The starting design is a 78-residue minibinder that rests mainly through its fourth helix against an MbcA/ParS/Xre antitoxin family protein from Pseudoalteromonas. All structures and binding effects described here are computed predictions, not experimental findings.

Target sequence: MSDNVLDIAKLGQFCVKYFGNIENFNGWLDTPVLLFNGEPPRRYMNSIRGRELIKQAVNKLKYSHTA

Starting design: MEKYTRALFRAARDPELARRFAARARRRSRETGRDFSEYMRRFAELASKRELSGEEEIEAGILLIALINILEEIFAGQ

Modelled complex:
Amino acid sequence: MSDNVLDIAKLGQFCVKYFGNIENFNGWLDTPVLLFNGEPPRRYMNSIRGRELIKQAVNKLKYSHTA
Amino acid sequence: MEKYTRALFRAARDPELARRFAARARRRSRETGRDFSEYMRRFAELASKRELSGEEEIEAGILLIALINILEEIFAGQ
């Protein structure tokens, strides 16, 4: 199994904590997001920089719940 | 992660672990409406390929998360 697949799974475990389940995360990956210039986040899953941007985006979503 | 990833590959070679996995996968499939046996089949297909496209690598990573949750339950004694 490639190291890239394992890195993707690690990011997914982090993100699923926010999204609640894998199906919600997978759906969000296909939802256009302004932070990604209106592109679905899935397009950023295969590079180190892209995964860092995804982690940052999820962290921002987490902070939107601190009211 | 690596512990359960190794265990998932062992399930292909260990009939008792495979049987326990399959039973829980069937239960999850009934509860969620998702075909976890198909998830395992697809993951095994991707894992057998010499090279994956970028989309296939993403798919494999997402399938791995779903399957590892089943392994976590087995090893936790649930």

On helix 4 of the binder, Glu57 hydrogen-bonds to target Ser2 and Asn4, and the Gly54 backbone to target Asn46. Binder Ile58 lies against target Met45 and Asn46, while binder Ala60, Ile62 and Leu64 meet target Val5, Ile22 and Ala9, respectively. Binder Ile65 covers target Ala9, Gly12, Gln13 and Ile22. Outside this helix, binder Phe9 and Phe43 contact target Met1, and the binder's own Met1 touches target Ala9 and Gln13.

Each mutant is built on the best design so far, initially the starting design, and its substitutions are kept only if predicted binding improves.

## Mutant 1

The mutant combining arginine 50 to glutamate, isoleucine 62 to glycine and isoleucine 65 to alanine has a predicted grip that neither tightens nor loosens. Loop position 50 has no stable contact in either form. Gly62 only grazes target Ile8 and Ile22, and Ala65 keeps target Ala9, Gly12 and Gln13 but loses Ile22. The contacts do not explain why this lost packing is tolerated.

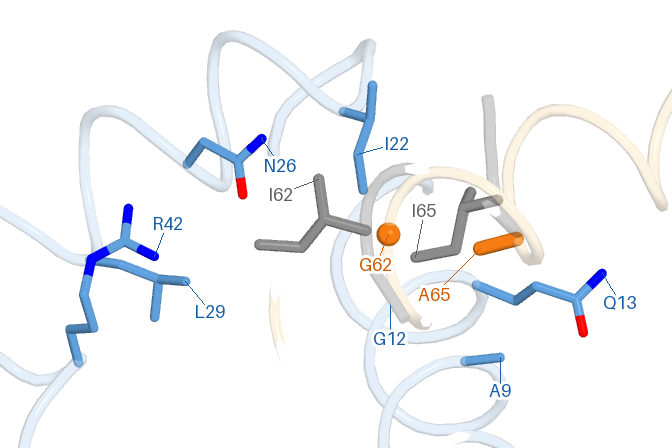
Isoleucine 65 to alanine and isoleucine 62 to glycine, with old side chains gray, new ones orange and target residues, including Ala9, Gln13 and Ile22, blue. Dashes in these pictures mark polar contacts in a single prediction; the description keeps to bonds found in a majority of the models.

## Mutant 2

After phenylalanine 9 to histidine, glutamate 57 to glycine and alanine 60 to glutamate, the binder is predicted to bind far more loosely. No reliable bound arrangement emerges. Glycine cannot make the side-chain hydrogen bonds to target Ser2 and Asn4, and the other substitutions put polar groups where target Met1 and Val5 sat. Any of these could contribute.

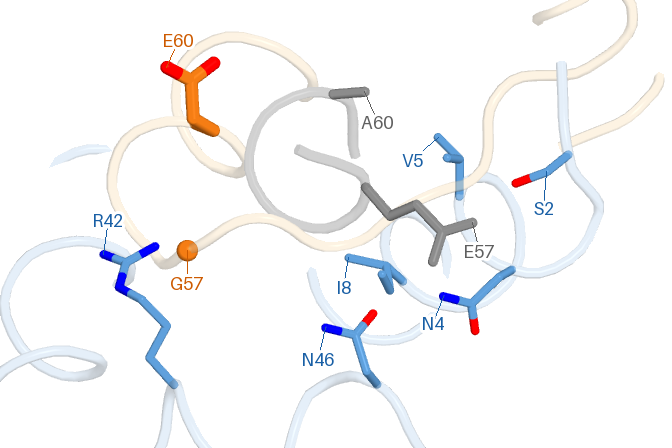
Glutamate 57 to glycine and alanine 60 to glutamate, overlaid on the earlier pose near target Ser2, Asn4 and Val5.

## Mutant 3

With phenylalanine 9 to leucine, phenylalanine 43 to methionine and isoleucine 65 to arginine, the binder is expected to hold the target much less firmly. Its placement becomes uncertain. Both aromatic rings beside target Met1 are gone, and a long, charged arginine may fit poorly around target Gly12 and Ile22, but these effects cannot be separated.

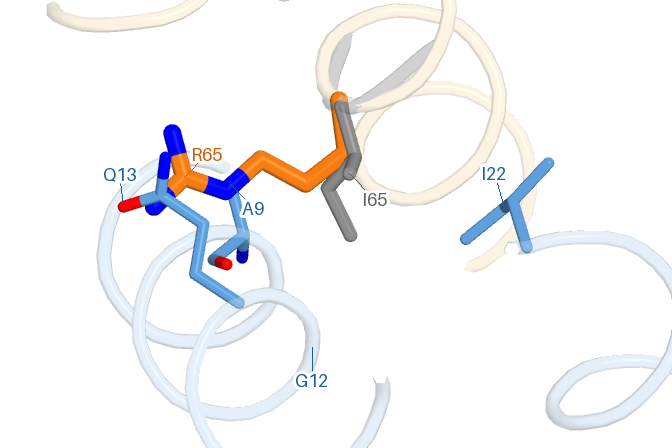
Isoleucine 65 to arginine, overlaid on the earlier pose near target Ala9, Gly12, Gln13 and Ile22.

## Mutant 4

In the phenylalanine 9 to valine mutant, predicted recognition of the target is about equal to that of the best design so far. The smaller side chain on helix 1 no longer reaches target Met1, while binder Thr5 gains contact with target Leu6, which may compensate.

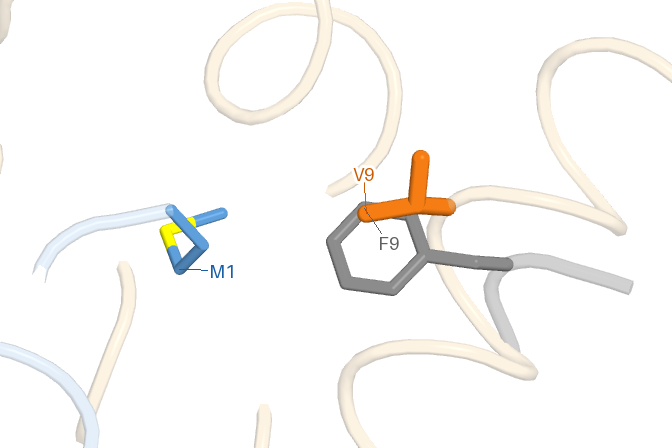
Phenylalanine 9 to valine, with target Met1.

## Mutant 5

The mutant with threonine 5 to asparagine, alanine 47 to proline and isoleucine 62 to valine looks, in the prediction, like a far worse binder than the best design so far. It cannot be placed reliably. Originally, binder Thr5 and Ala47 only brush target Leu6 and Met1, and Ile62 rests on target Ile22. Proline may disrupt helix 3, although its effect is not isolated.

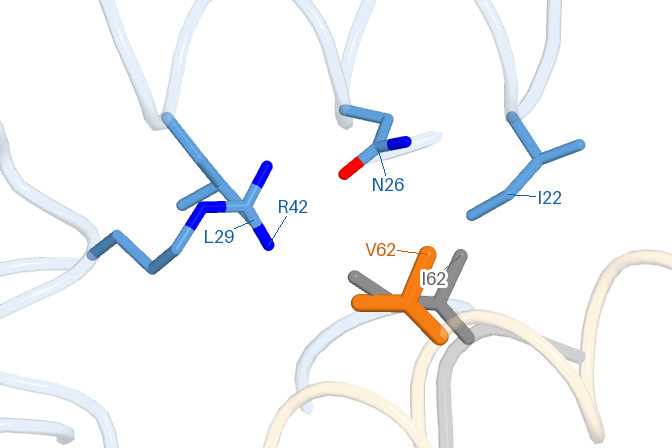
Isoleucine 62 to valine, with target Ile22, Asn26, Leu29 and Arg42.

## Mutant 6

The modelled grip of the isoleucine 62 to tyrosine mutant loosens. Tyrosine keeps the contact with target Ile22 and adds target Asn26, so touching more of the surface is not enough. Its rigid ring or polar hydroxyl may suit this site poorly.

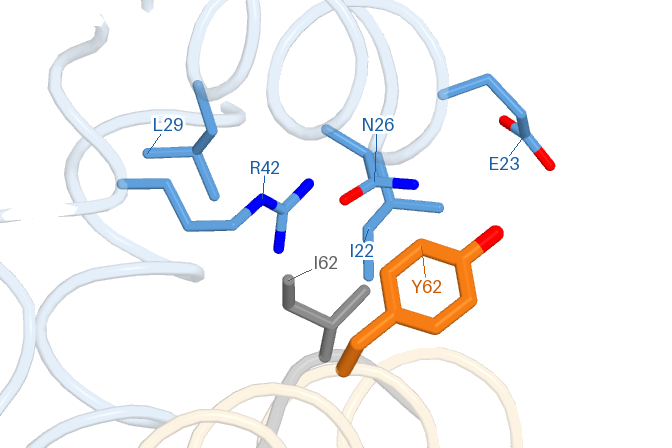
Isoleucine 62 to tyrosine, with target Ile22, Glu23, Asn26 and Leu29.

## Mutant 7

After isoleucine 58 to leucine, the binder is expected to bind more loosely. The side chain stays on target Met45 but exchanges target Asn46 for Ile8 and Arg42. Since the two residues are alike in size and hydrophobicity, isoleucine's branching near the backbone probably fits better here.

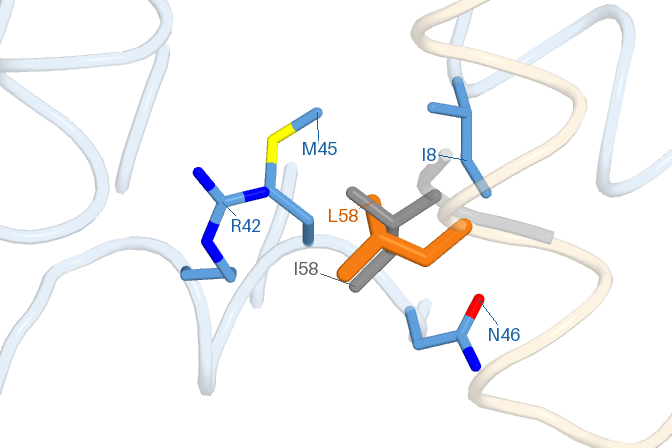
Isoleucine 58 to leucine, with target Ile8, Arg42, Met45 and Asn46.

## Mutant 8

With phenylalanine 43 to tyrosine, isoleucine 62 to alanine and isoleucine 68 to valine, the binder is predicted to hold the target far less firmly. No dependable complex results. The substitutions add a hydroxyl to the ring that met target Met1, shorten the side chain on target Ile22 and trim one that skimmed target Gln13. Which matters most is unresolved.

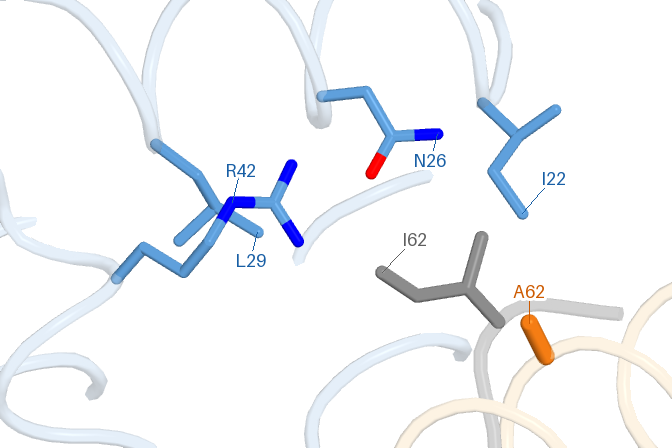
Isoleucine 62 to alanine, with target Ile22, Asn26, Leu29 and Arg42.

## Mutant 9

In the methionine 1 to leucine mutant, computed recognition roughly matches that of the best design so far. The binder's first residue moves from target Ala9 and Gln13 to target Leu6 and Lys10. A flexible chain end can plausibly trade one patch for another at little cost.

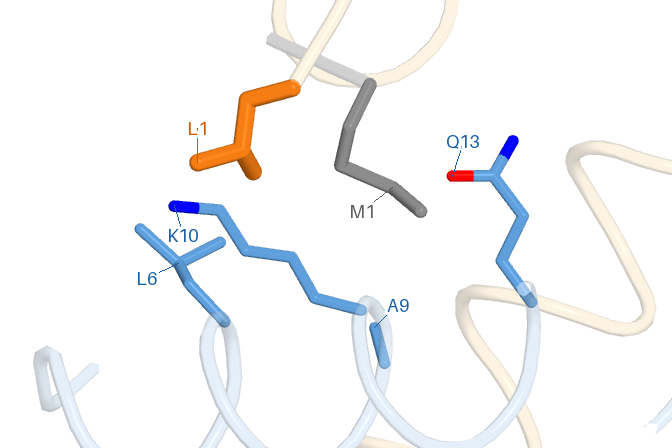
Binder methionine 1 to leucine, with target Leu6, Ala9, Lys10 and Gln13.

## Mutant 10

The arginine 6 to aspartate mutant is modelled as neither a better nor a worse binder than the best design so far. Neither side chain at this helix 1 position makes lasting contact with the target, which probably explains why reversing the charge matters little.

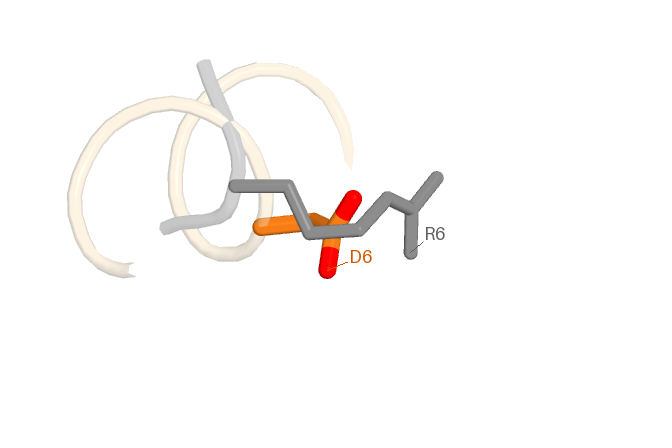
Arginine 6 to aspartate, with no target residue close enough to be drawn.

## Mutant 11

The predicted grip of the isoleucine 65 to leucine mutant tightens. Leucine keeps target Gly12, Gln13 and Ile22 but gives up Ala9, and binder Ile62 eases away from target Ile22. Added contacts therefore do not explain the gain. Leucine's shape may better fit the space over target Gly12, which has no side chain. Leu65 is carried forward.

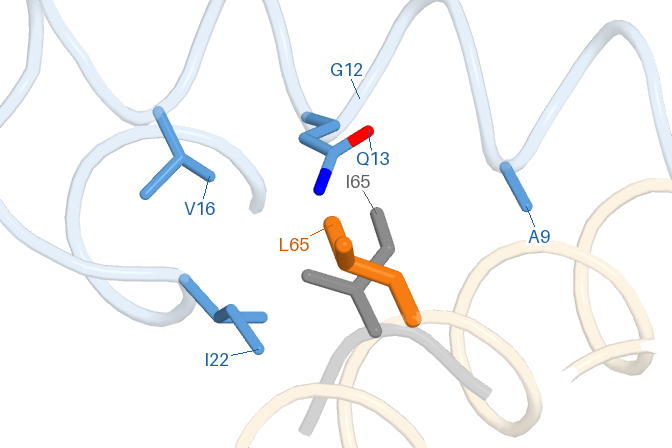
Isoleucine 65 to leucine, with target Ala9, Gly12, Gln13, Val16 and Ile22.

## Mutant 12

After isoleucine 62 to leucine, the binder is expected to bind much as the Leu65 design does. Isoleucine only brushes target Ile22, Leu29 and nearby residues, whereas leucine settles against target Phe25. The backbone hydrogen bond from binder Gly54 to target Asn46 is lost, perhaps offsetting that contact.

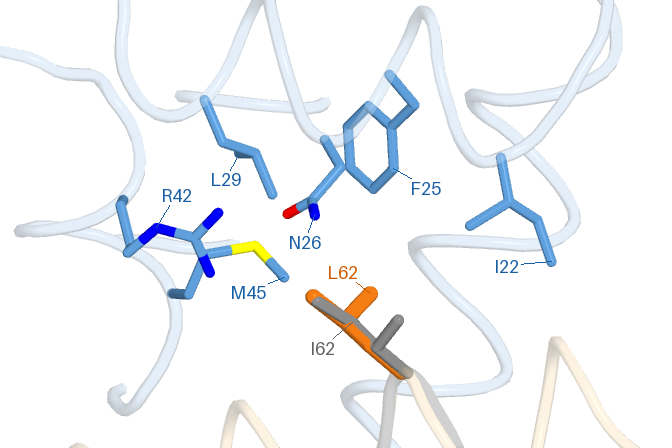
Isoleucine 62 to leucine, with target Ile22, Phe25 and Leu29.

## Mutant 13

With leucine 46 to isoleucine, the modelled binder holds the target about as firmly. Either residue on helix 3 makes only glancing contact with target Met1. Binder Phe43 loses its packing against that methionine, and binder Gly54 its hydrogen bond to target Asn46, without evident cost.

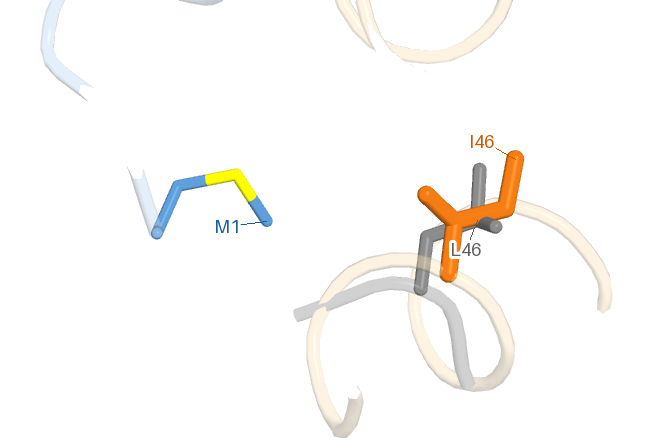
Leucine 46 to isoleucine, with target Met1.

## Mutant 14

In the phenylalanine 43 to threonine mutant, predicted recognition is poorer than in the best design so far. Target Met1 loses contact with both this position and binder Phe9, although binder Glu72 gains a hydrogen bond to target Gln13. Because mutant 13 tolerates losing the Phe43 contact, the ring may also matter for supporting the binder's neighbouring side chains.

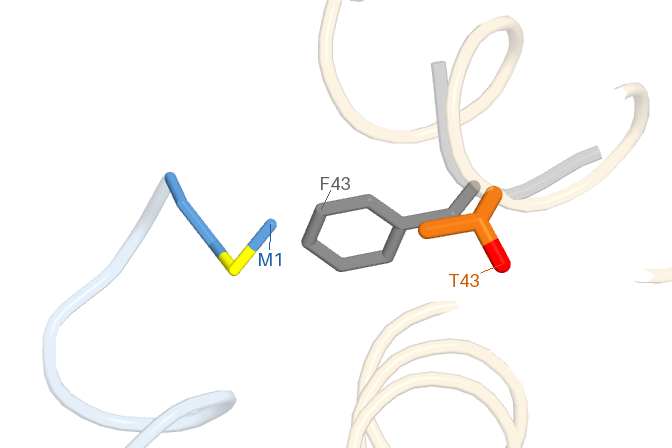
Phenylalanine 43 to threonine, with target Met1.

## Mutant 15

The glycine 61 to leucine mutant is computed to be a much worse binder than the best design so far. It has no trustworthy position on the target. Gly61 lies on helix 4, just touching target Val5, Ile8 and Ala9, and a bulky side chain here probably keeps the helices from approaching closely.

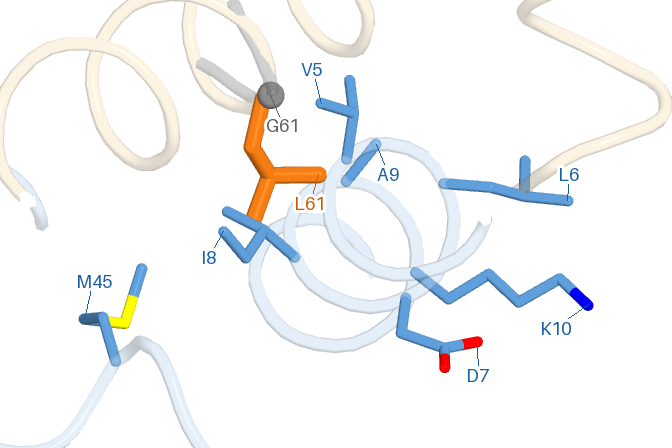
Glycine 61 to leucine, overlaid on the earlier pose near target Val5, Ile8 and Ala9.

## Mutant 16

The computed grip of the asparagine 69 to leucine mutant tightens greatly. Asparagine only grazes target Ile22 and leucine makes no persistent contact, so the contacts do not account for the result. Leucine favors helices more than asparagine does and may stabilize helix 4. Leu69 is carried forward with Leu65.

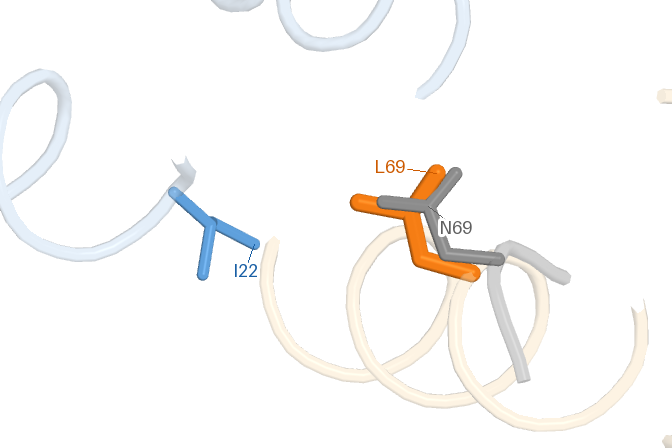
Asparagine 69 to leucine, with target Ile22.

## Mutant 17

After alanine 47 to phenylalanine, leucine 52 to phenylalanine and isoleucine 62 to leucine, predicted binding is far looser. Phe47 gains target Met1 and Val5, while loop position 52 loses its contact with that methionine. Position 62 shifts from target Ile22 to Phe25 and Leu29, and binder Leu64 gains target Leu6. Leu62 alone is neutral in mutant 12, so the new rings are the likelier cause, perhaps through crowding.

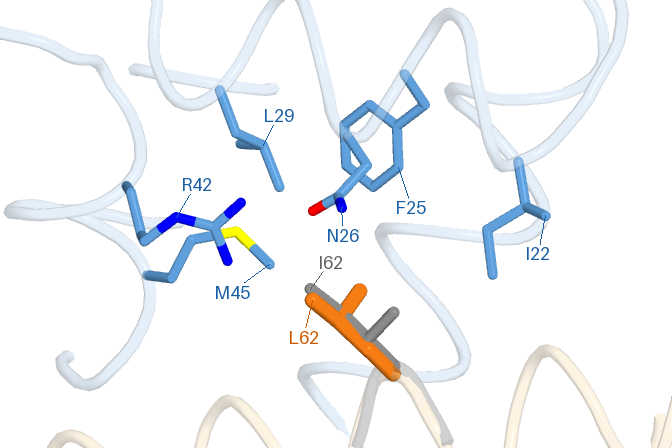
Isoleucine 62 to leucine, with target Ile22, Phe25, Leu29 and Met45.

## Mutant 18

With aspartate 35 to alanine, glutamate 38 to alanine and leucine 65 to phenylalanine, the binder is expected to hold the target much less firmly. Positions 35 and 38 remain off the interface. Phe65 keeps leucine's contacts and adds target Val16, and binder Ile62 gains target Met45. The ring may be too large for the space over target Gly12, though removing two charges from helix 3 could also contribute.

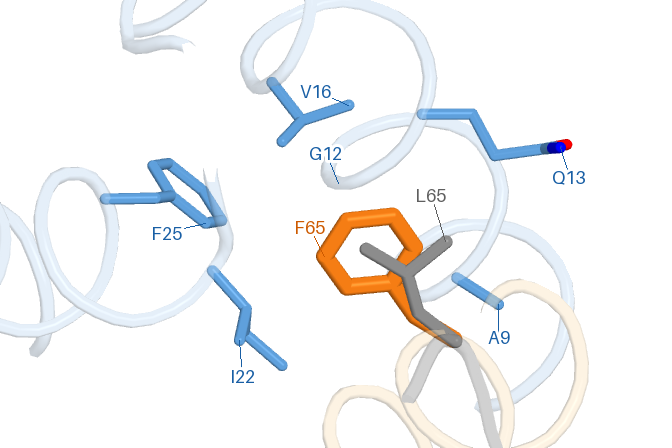
Leucine 65 to phenylalanine, with target Gly12, Gln13, Val16 and Ile22.

## Mutant 19

In the mutant with serine 37 to threonine, serine 48 to alanine and isoleucine 62 to methionine, predicted recognition improves over the best design so far. Positions 37 and 48 on helix 3 stay clear of the target. Met62 keeps target Ile22 and extends to Phe25 and Leu29, a hydrophobic patch that plausibly suits a long, flexible side chain. Binder Leu65 exchanges target Ala9 for Phe25, binder Leu69 reaches target Ile22, and binder Glu72 hydrogen-bonds to target Gln13. No substitution can be credited alone, and all three are kept.

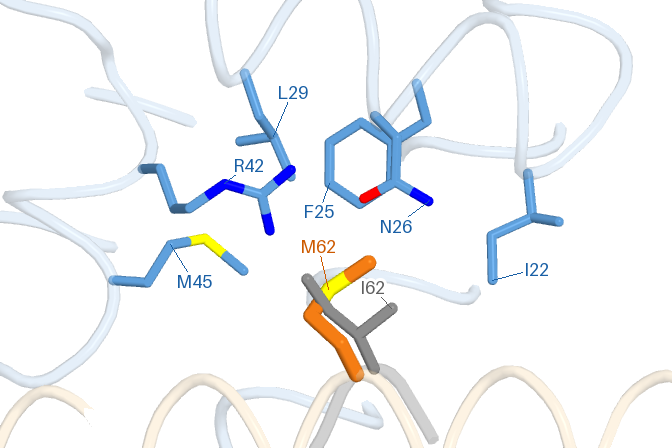
Isoleucine 62 to methionine, with target Ile22, Phe25 and Leu29.

## The final design and what the target favors

Mutant 19 is the best design overall and is predicted to bind far better than the starting design. Its new residues are Thr37, Ala48, Met62, Leu65 and Leu69.

Final design: MEKYTRALFRAARDPELARRFAARARRRSRETGRDFTEYMRRFAELAAKRELSGEEEIEAGMLLLALILILEEIFAGQ

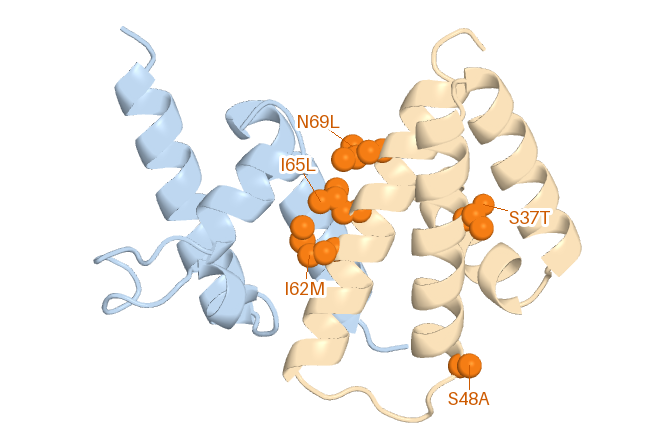
The final complex, with the target pale blue, the binder pale orange and side chains that differ from the start as orange spheres.

The predictions favor a closely fitting, largely aliphatic face on binder helix 4. Leucine suits position 65, over target Gly12, Gln13, Ile22 and Phe25, and position 69, which ends up against target Val16 and Ile22. These are the only substitutions that improve predicted binding individually. Isoleucine is preferred to leucine at 58, beside target Met45, while methionine at 62 spans target Ile22, Phe25 and Leu29, though its benefit is not isolated. Binder Ala60 and Leu64 complete the face at target Val5 and Ala9.

Glutamates flank this face, with binder Glu57 hydrogen-bonding to target Ser2 and Asn4 and binder Glu72 to target Gln13, although neither is tested alone. Near target Met1, phenylalanine is favored at binder position 43, whereas binder positions 1, 6, 9 and 46 tolerate the single substitutions tried.

The predictions argue against bulk at binder position 61, tyrosine at 62 and a small polar residue at 43. Less certainly, because they occur only in combinations, they disfavor arginine or phenylalanine at 65, glycine at 57, glutamate at 60, proline at 47 and added rings at 47 and 52. For this target, side-chain shape appears to matter more than how much surface a residue touches.